Changing an antibody against a DUF465 domain-containing protein

The surface our antibody covers belongs to a DUF465 domain-containing protein, and it is mostly helical, with leucines lying among charged and polar side chains. The binder is an Fv, a paired heavy and light variable domain. Every structure and binding effect here comes from computation, not measurement.

The target sequence: MDTTSPSDIALKLAELRQQHRALDERIAQLAANAGDELEAKRLKRRKLQLKDCIARLESLLIPDEPA

The starting antibody: VH: EVQLVESGGGLVQPGGSLRLSCAASGFSMWFSVMNWVRQAPGKGLEWVGEIKWNPDRVTTHYAESVKGRFTISRDDSKNSLYLQMNSLKTEDTAVYYCARTDSWFVEVNGKVTTEAPWGQGTTVTVSS VL: DIVMTQTPLSLSVTPGQPASISCKSSQSLLDSNGDTNLNWVLQKPGQSPQRLIYEAIFRDSGVPDRFSGSGSGTDFTLKISRVEAEDVGVYYCMQSYGNGTFGQGTKLEIK

Structure prediction before any mutation:
Amino acid sequence: MDTTSPSDIALKLAELRQQHRALDERIAQLAANAGDELEAKRLKRRKLQLKDCIARLESLLIPDEPA
Amino acid sequence: EVQLVESGGGLVQPGGSLRLSCAASGFSMWFSVMNWVRQAPGKGLEWVGEIKWNPDRVTTHYAESVKGRFTISRDDSKNSLYLQMNSLKTEDTAVYYCARTDSWFVEVNGKVTTEAPWGQGTTVTVSS
Amino acid sequence: DIVMTQTPLSLSVTPGQPASISCKSSQSLLDSNGDTNLNWVLQKPGQSPQRLIYEAIFRDSGVPDRFSGSGSGTDFTLKISRVEAEDVGVYYCMQSYGNGTFGQGTKLEIK
């Protein structure tokens, strides 16, 4: 069970959002080069996984959800 | 540069305890999958356990041979990984490595989040 | 635990010739995200292990392109197109689908 404080969750969210933005840039770079299709597909799957992690952490900040 | 450095190995009698440390630099350990792996003299690699972050909680998993005796922990503020070893046996004698494994993180913008570094190892000798 | 079986356990190769190492898992390593949780790790004499290949087919940064990984599901292969002297060491396959396990290792030597 993760009992991390709201401020810790906010710091972790900032890191994950930065990673998500950096991942978008890398995928765009790979799309410009033939032969990088498998890596681009892999990174797109990682991007979806990262988006799910961000959404999960955001739900922990909703103040009207009782424990 | 991405680096892992283990410490805390030594000579201990059966039934004793040791705590190993692994300091990370060049990446944030808290959302990496971190592992302890050991190698007995003249033998192959043996996975000891892992610690990983999940959105709901931090989880740990252990090899059956060490379950109940070893505990993995992490200090995010020090970017450090630990292995507490209790009730040590002679068959625990090995070089212990910490290693990062990532099945879902990637390298981005030259940051080394996808590198899978191994430390140099620290030697534990359990002998009566 | 998932059993990882490597063949051969020892391999002696003339410099410049190809080498091939097989790894079989007791169950599929393909997860629900579409990732194959198989890594190849090399331990050179007197050194710490280093990862060469992740997710069965992707080379780590700095790994020469003479190394290639292939396979899916339960059957995996590491190939070295032209063996060089610095390639000697013990090669391990490792799965991270469940609680991690390593194959027995394959010792590569120069003939």

Antibody residues carry H: for the heavy chain or L: for the light chain and are numbered sequentially along each. Target residues have no prefix. We compare each variant with the reference, the best design so far, beginning with the starting antibody.

We start in the third heavy loop with H:Phe105Tyr. The phenylalanine only grazes Arg42. The change leaves the predicted stability of the complex about the same, and we do not keep it. The tyrosine rests against Leu23, Arg26 and Leu43, with a hydrogen bond to Glu39 and a backbone hydrogen bond to Gln19. More contacts, then, need not mean a better design.

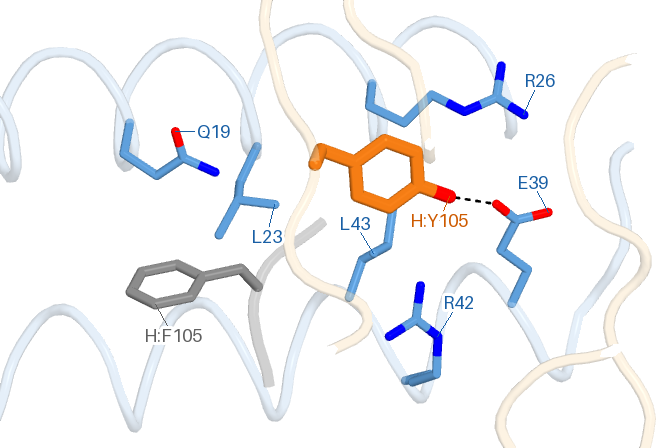
H:Phe105Tyr near Gln19, Leu23, Glu39 and Leu43, with the old binder laid onto the new pose, the old side chain gray, the new one orange and target residues blue. Throughout, dashed lines are the polar contacts of just the one model drawn; the description keeps to bonds found in a majority of the models.

Next is H:Arg57Lys + L:Ile57Val, in the second loop of each chain, where the old residues brush Met1 and Leu38 respectively. The likely effect is that binding gets neither stronger nor weaker, so the reference stays. Neither replacement holds a steady contact, which suggests these positions are peripheral.

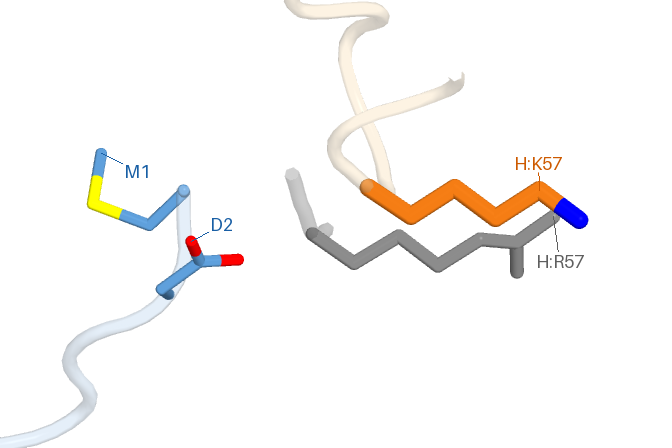
H:Arg57Lys with the target's Met1 and Asp2.

H:Pro55Met + H:Asp56Lys changes neighbours in the second heavy loop. Both lie against Arg56, and the aspartate forms a salt bridge with it. This variant's predicted affinity decreases, and we set it aside. The methionine meets Cys53, while the lysine stays against Arg56 without a salt bridge. The light chain also loses its bridges to Arg46. Replacing an acid with a base beside an arginine is a plausible cause, though it is not tested alone.

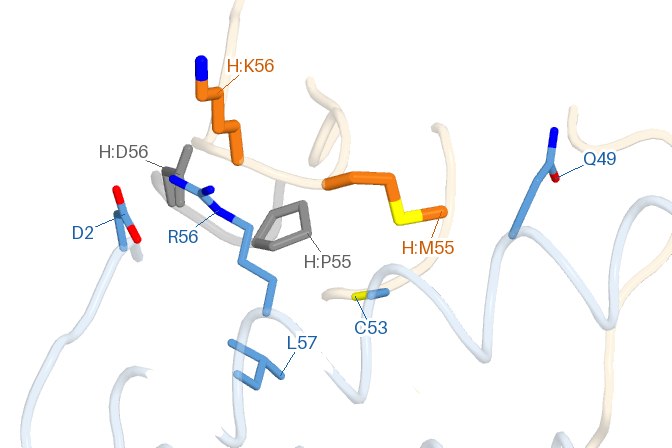
H:Pro55Met + H:Asp56Lys with Cys53, Arg56 and Leu57.

Now take H:Trp104Glu + H:Phe105Trp + L:Asn33Thr + L:Phe58Asp. H:Trp104 leans on Arg46, and H:Phe105 skims Arg42. L:Asn33 touches Gln49 and has a backbone hydrogen bond to Arg45, while L:Phe58 covers Leu38, Glu39 and Arg42. The computed binding call is a large loss, so the reference holds. The antibody can no longer be placed reliably on the target. Trading aromatic packing for small acids may be costly, but we cannot single out a change.

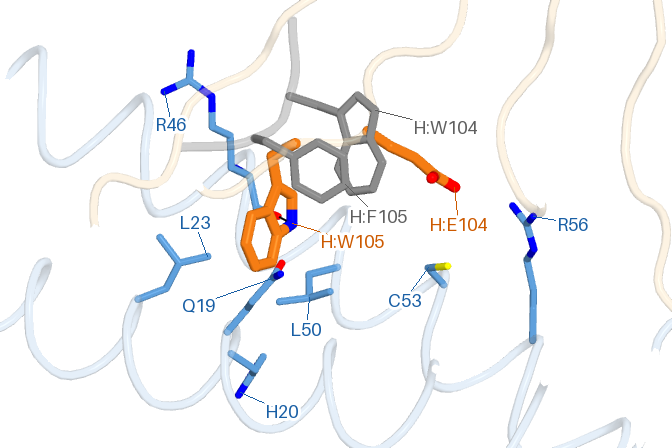
H:Trp104Glu + H:Phe105Trp with Gln19, Leu23, Arg46 and Leu50.

H:Trp30Asp takes us to the first heavy loop, where the tryptophan lies across Lys12, Glu15 and Leu16 and hydrogen-bonds to Glu15. In the prediction, this looks like a step backward, and the tryptophan stays. The aspartate makes a salt bridge to Lys12, which also comes close to the like-charged H:Arg74. That bridge apparently cannot replace a broad ring and its hydrogen bond.

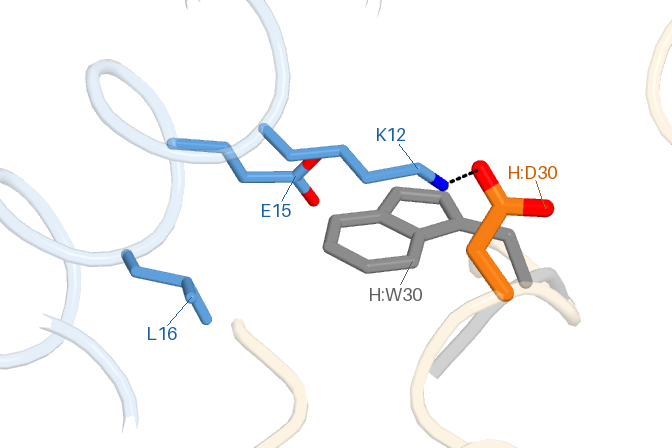
H:Trp30Asp with Lys12, Glu15 and Leu16.

Next door, H:Phe31Ile replaces a ring in faint contact with Gln19. The modelled complex is about as stable as before, so we keep the reference. The isoleucine settles against Gln19, but the light chain's salt bridges to Arg46 disappear, and the effects may offset each other.

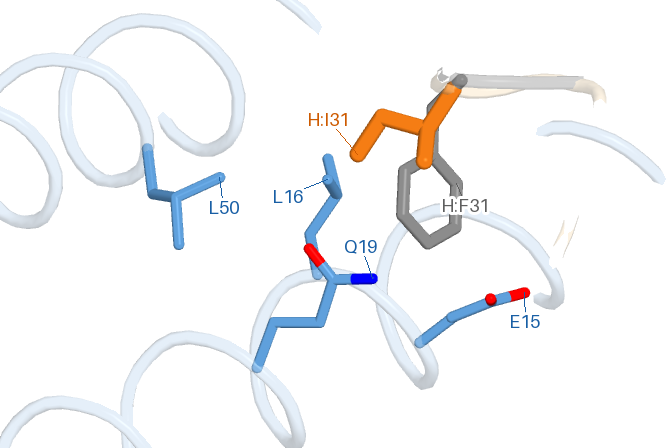
H:Phe31Ile with Leu16, Gln19 and Leu50.

H:Pro55Val revisits the proline that rests on Arg56. Binding is expected to get neither stronger nor weaker, and the proline stays. Valine reaches Cys53 and Leu57 as well as Arg56, so either small nonpolar residue seems to serve.

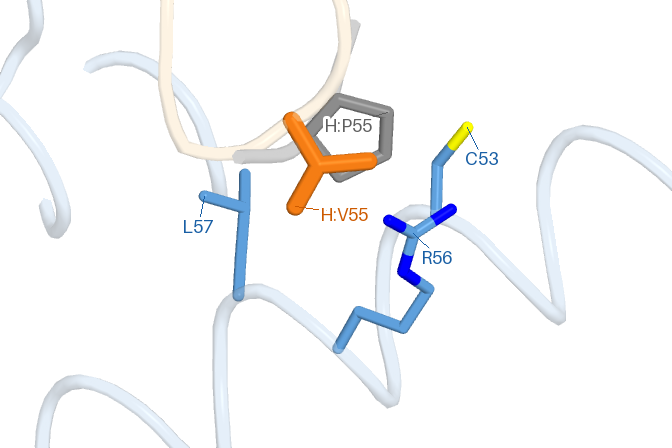
H:Pro55Val with Cys53, Arg56 and Leu57.

Back in the third heavy loop, we have H:Glu107Leu + H:Val112Leu. The glutamate hardly reaches Arg26, and the valine has no lasting contact. Predicted affinity increases, and this variant becomes the reference. H:Leu107 lies against Gln18 and Gln19, H:Leu112 covers Ala22 and Leu23, and H:Phe105 now meets Leu23 too. Better nonpolar coverage of this helix probably explains the gain, which belongs to the pair.

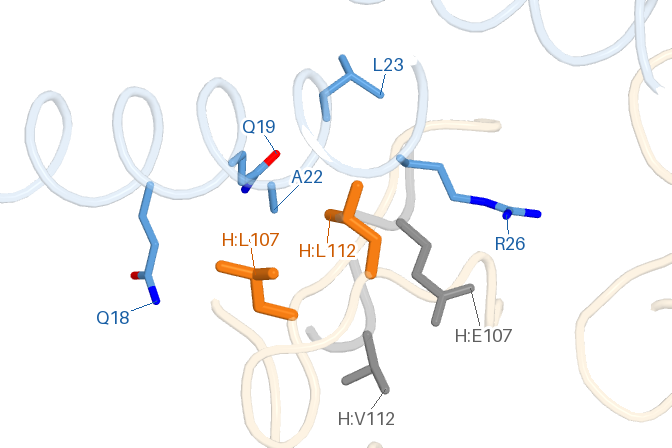
H:Glu107Leu + H:Val112Leu with Gln18, Gln19, Ala22 and Leu23, the old binder laid onto the new pose.

On that background comes H:Ser103Arg + H:Phe105Tyr + H:Leu112Ile + L:Glu55Lys. The serine has a hydrogen bond to Arg46 and a backbone one to Arg42. The phenylalanine touches Leu23 and Leu43, the leucine touches Ala22 and Leu23, and the glutamate pairs with Arg42, Arg45 and Arg46. The computed call is a loss, and nothing is carried forward. The tyrosine and isoleucine still engage the target, but the serine's bonds and the glutamate's bridges are gone, and L:Lys55 sits beside Arg42. Added positive charge facing these arginines is the likely trouble, though the changes are not separated.

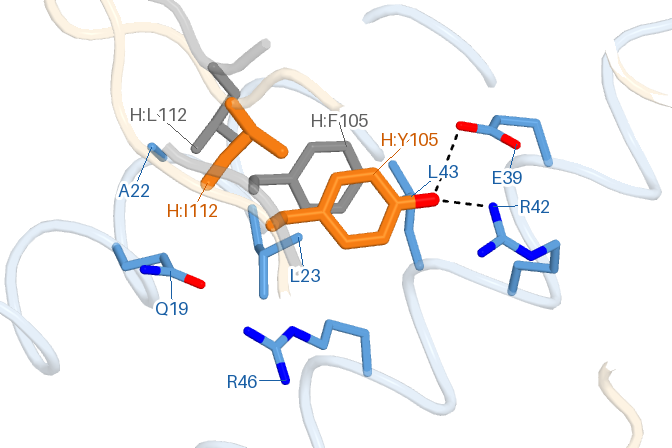
H:Phe105Tyr + H:Leu112Ile with Gln19, Ala22, Leu23, Arg42 and Arg46.

H:Trp30Asp now returns on the current reference, where the ring still spans Lys12, Glu15 and Leu16. The change is predicted to destabilize the complex greatly, and we drop it. The aspartate again pairs with Lys12, but also sits near Glu15, so repulsion may compound the lost packing. H:Phe31 also leaves Leu50 and Cys53.

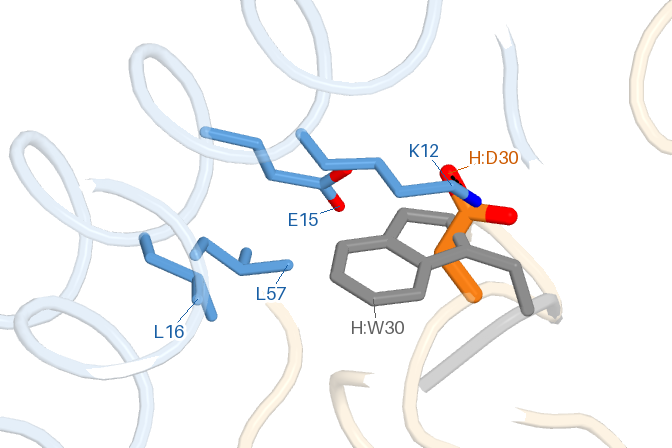
H:Trp30Asp with Lys12, Glu15, Leu16 and Leu57.

L:Asp35Lys + L:Phe58Tyr alters the first and second light loops. The aspartate bridges to Arg45 and Arg46, and the phenylalanine covers Leu38, Glu39 and Arg42. The expected effect is that binding stays about the same, and so does the reference. The lysine only grazes Arg46, while the tyrosine holds on to Arg42. The contacts do not explain why losing those bridges costs so little.

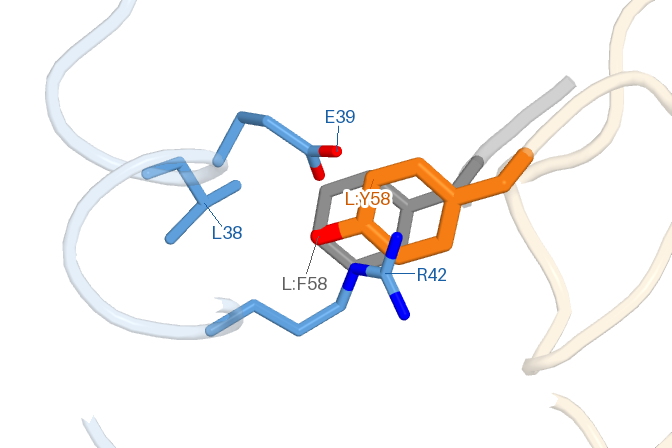
L:Phe58Tyr with Leu38, Glu39 and Arg42.

With H:Trp53Ile + H:Asp56Tyr, we replace a ring lying on Cys53 and Leu57 and the acid paired with Arg56. Modelled affinity decreases, so neither change is kept. The isoleucine touches Met1 instead, and the tyrosine rests on Arg56 and Leu60. The lost ring packing, the lost salt bridge or both could be responsible.

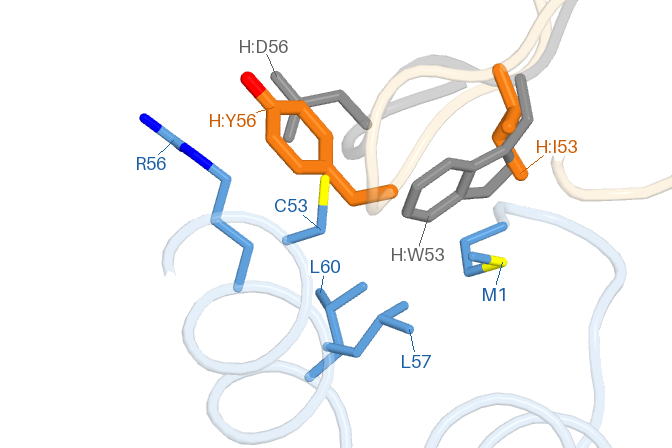
H:Trp53Ile + H:Asp56Tyr with Met1, Cys53, Arg56, Leu57 and Leu60.

H:Trp30His puts a different ring in place of the tryptophan on Lys12, Glu15 and Leu16. The predicted binding call is a large loss, and the reference stands. Histidine keeps only Lys12, the hydrogen bond to Glu15 goes, and H:Phe31 and H:Trp53 both leave Cys53. Taken with the aspartate results, this suggests the site needs tryptophan's size and nonpolar surface.

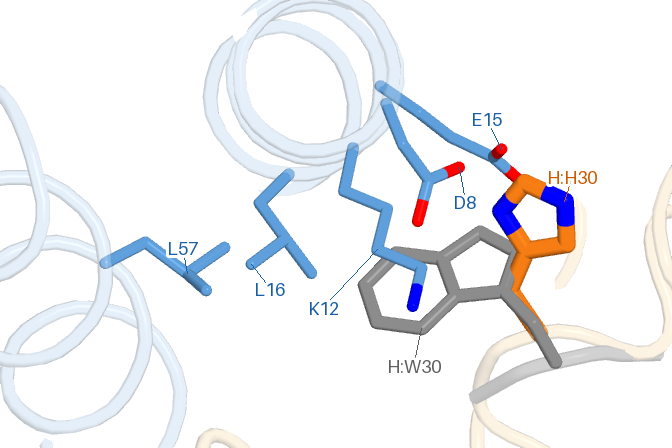
H:Trp30His with Lys12, Glu15 and Leu16.

Now consider H:Phe105Asp, where the phenylalanine sits against Leu23 and Leu43. As modelled, this looks like an improvement, and it becomes the reference. The aspartate gains a salt bridge to Arg42 and a backbone hydrogen bond to Gln19, although it lies near Glu39 and L:Asn33 loses its bond to Arg45. Tyrosine makes the Gln19 bond too, without a predicted benefit, so the charge pairing is the likelier explanation.

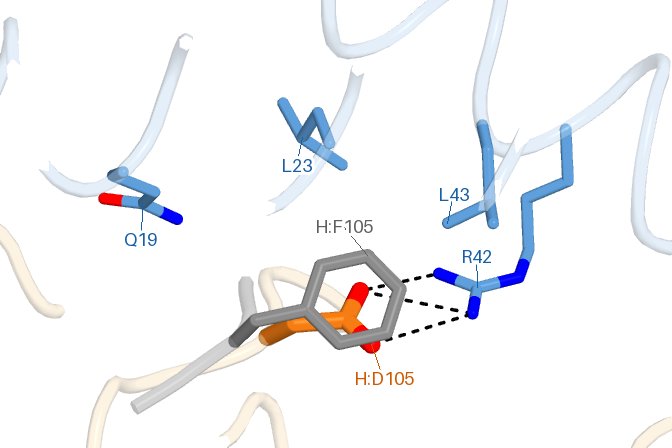
H:Phe105Asp with Gln19, Leu23, Arg42 and Leu43.

Then comes H:Asp56Glu + H:Arg57Gly + H:Thr101Leu + L:Asp35Glu. H:Asp56 pairs with Arg56, and L:Asp35 with Arg45 and Arg46. H:Arg57 brushes Met1, and H:Thr101 has no regular target contact. Together the changes are predicted to stabilize the complex, and all enter the reference. H:Glu56 keeps its bridge, L:Glu35 bridges only to Arg46, H:Gly57 skims Asp2, and H:Leu101 stays off the target. These contacts offer no clear reason for the gain.

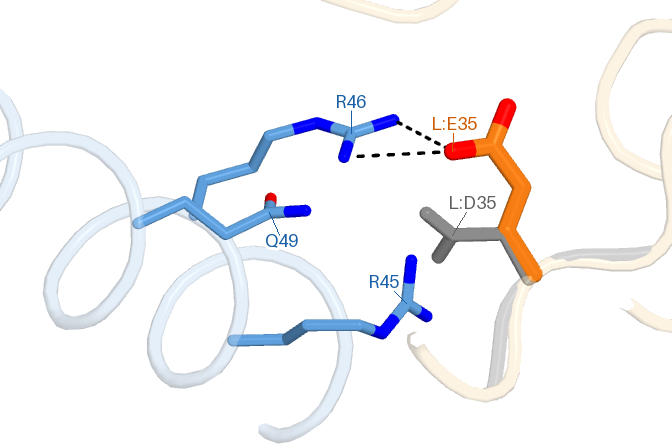
L:Asp35Glu with Arg45, Arg46 and Gln49.

In H:Pro55Met + H:Ser103Ile + L:Ile57Trp + L:Phe58His, the old proline touches Cys53 and Arg56, and the serine bonds to Arg42 and Arg46. L:Ile57 grazes Leu38, and the phenylalanine covers Leu38 and Arg42. Binding is expected to get much weaker, so we keep the reference. The methionine adds contact with Asp52 and the tryptophan rests on Leu38, but H:Ile103 and L:His58 scarcely reach Arg42. H:Glu56 loses its bridge, H:Trp104 leaves Leu50, and H:Asp105 loses its Gln19 bond. These widespread losses probably outweigh the new packing.

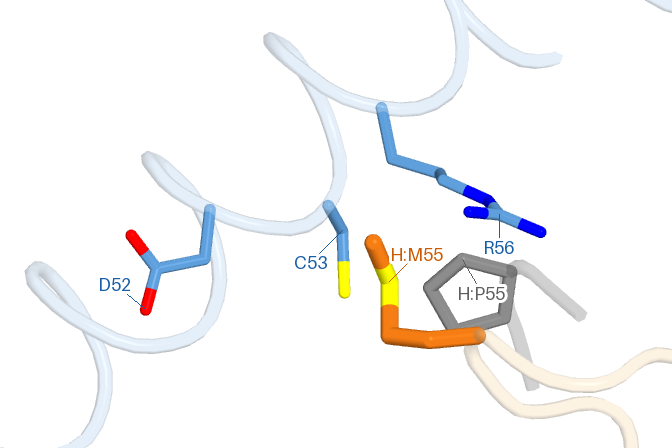
H:Pro55Met with Asp52, Cys53 and Arg56.

The best design overall therefore carries H:Asp56Glu + H:Arg57Gly + H:Thr101Leu + H:Phe105Asp + H:Glu107Leu + H:Val112Leu + L:Asp35Glu. It is predicted to be far better than the start, with moderate confidence in its modelled interface.

Its sequence: VH: EVQLVESGGGLVQPGGSLRLSCAASGFSMWFSVMNWVRQAPGKGLEWVGEIKWNPEGVTTHYAESVKGRFTISRDDSKNSLYLQMNSLKTEDTAVYYCARLDSWDVLVNGKLTTEAPWGQGTTVTVSS VL: DIVMTQTPLSLSVTPGQPASISCKSSQSLLDSNGETNLNWVLQKPGQSPQRLIYEAIFRDSGVPDRFSGSGSGTDFTLKISRVEAEDVGVYYCMQSYGNGTFGQGTKLEIK

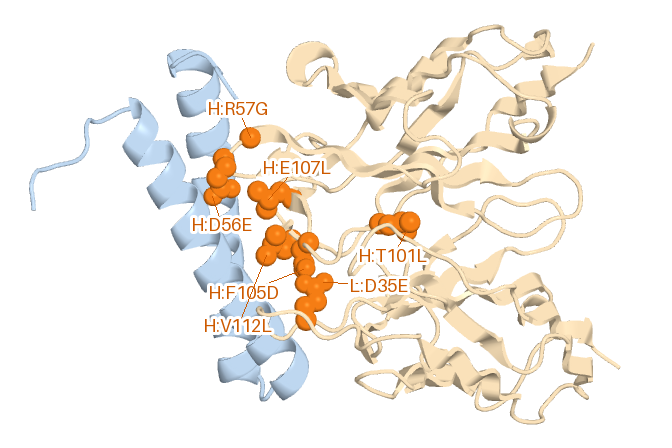
The whole final complex, with the target pale blue, the binder pale orange and side chains that differ from the start as orange spheres.

So what does this target want? Most clearly, the predictions favor a large ring, H:Trp30, over Lys12, Glu15 and Leu16. They also favor an acid, H:Asp105, facing Arg42, and the nonpolar pair H:Leu107 and H:Leu112 along the helix from Gln18 to Leu23.

Less directly, since the evidence comes from combined changes, they favor aromatic residues: H:Trp53 on Cys53 and Leu57, H:Trp104 on Arg46 and Leu50, and L:Phe58 on Leu38 and Arg42. The same caution applies to the acids H:Glu56 and L:Glu55 and the small hydrogen-bonding H:Ser103, all facing target arginines.

The predictions argue against shrinking those rings and generally against putting positive charge beside the arginines, although the variant containing L:Lys35 is tolerated. They give no reason to add contacts simply for their own sake.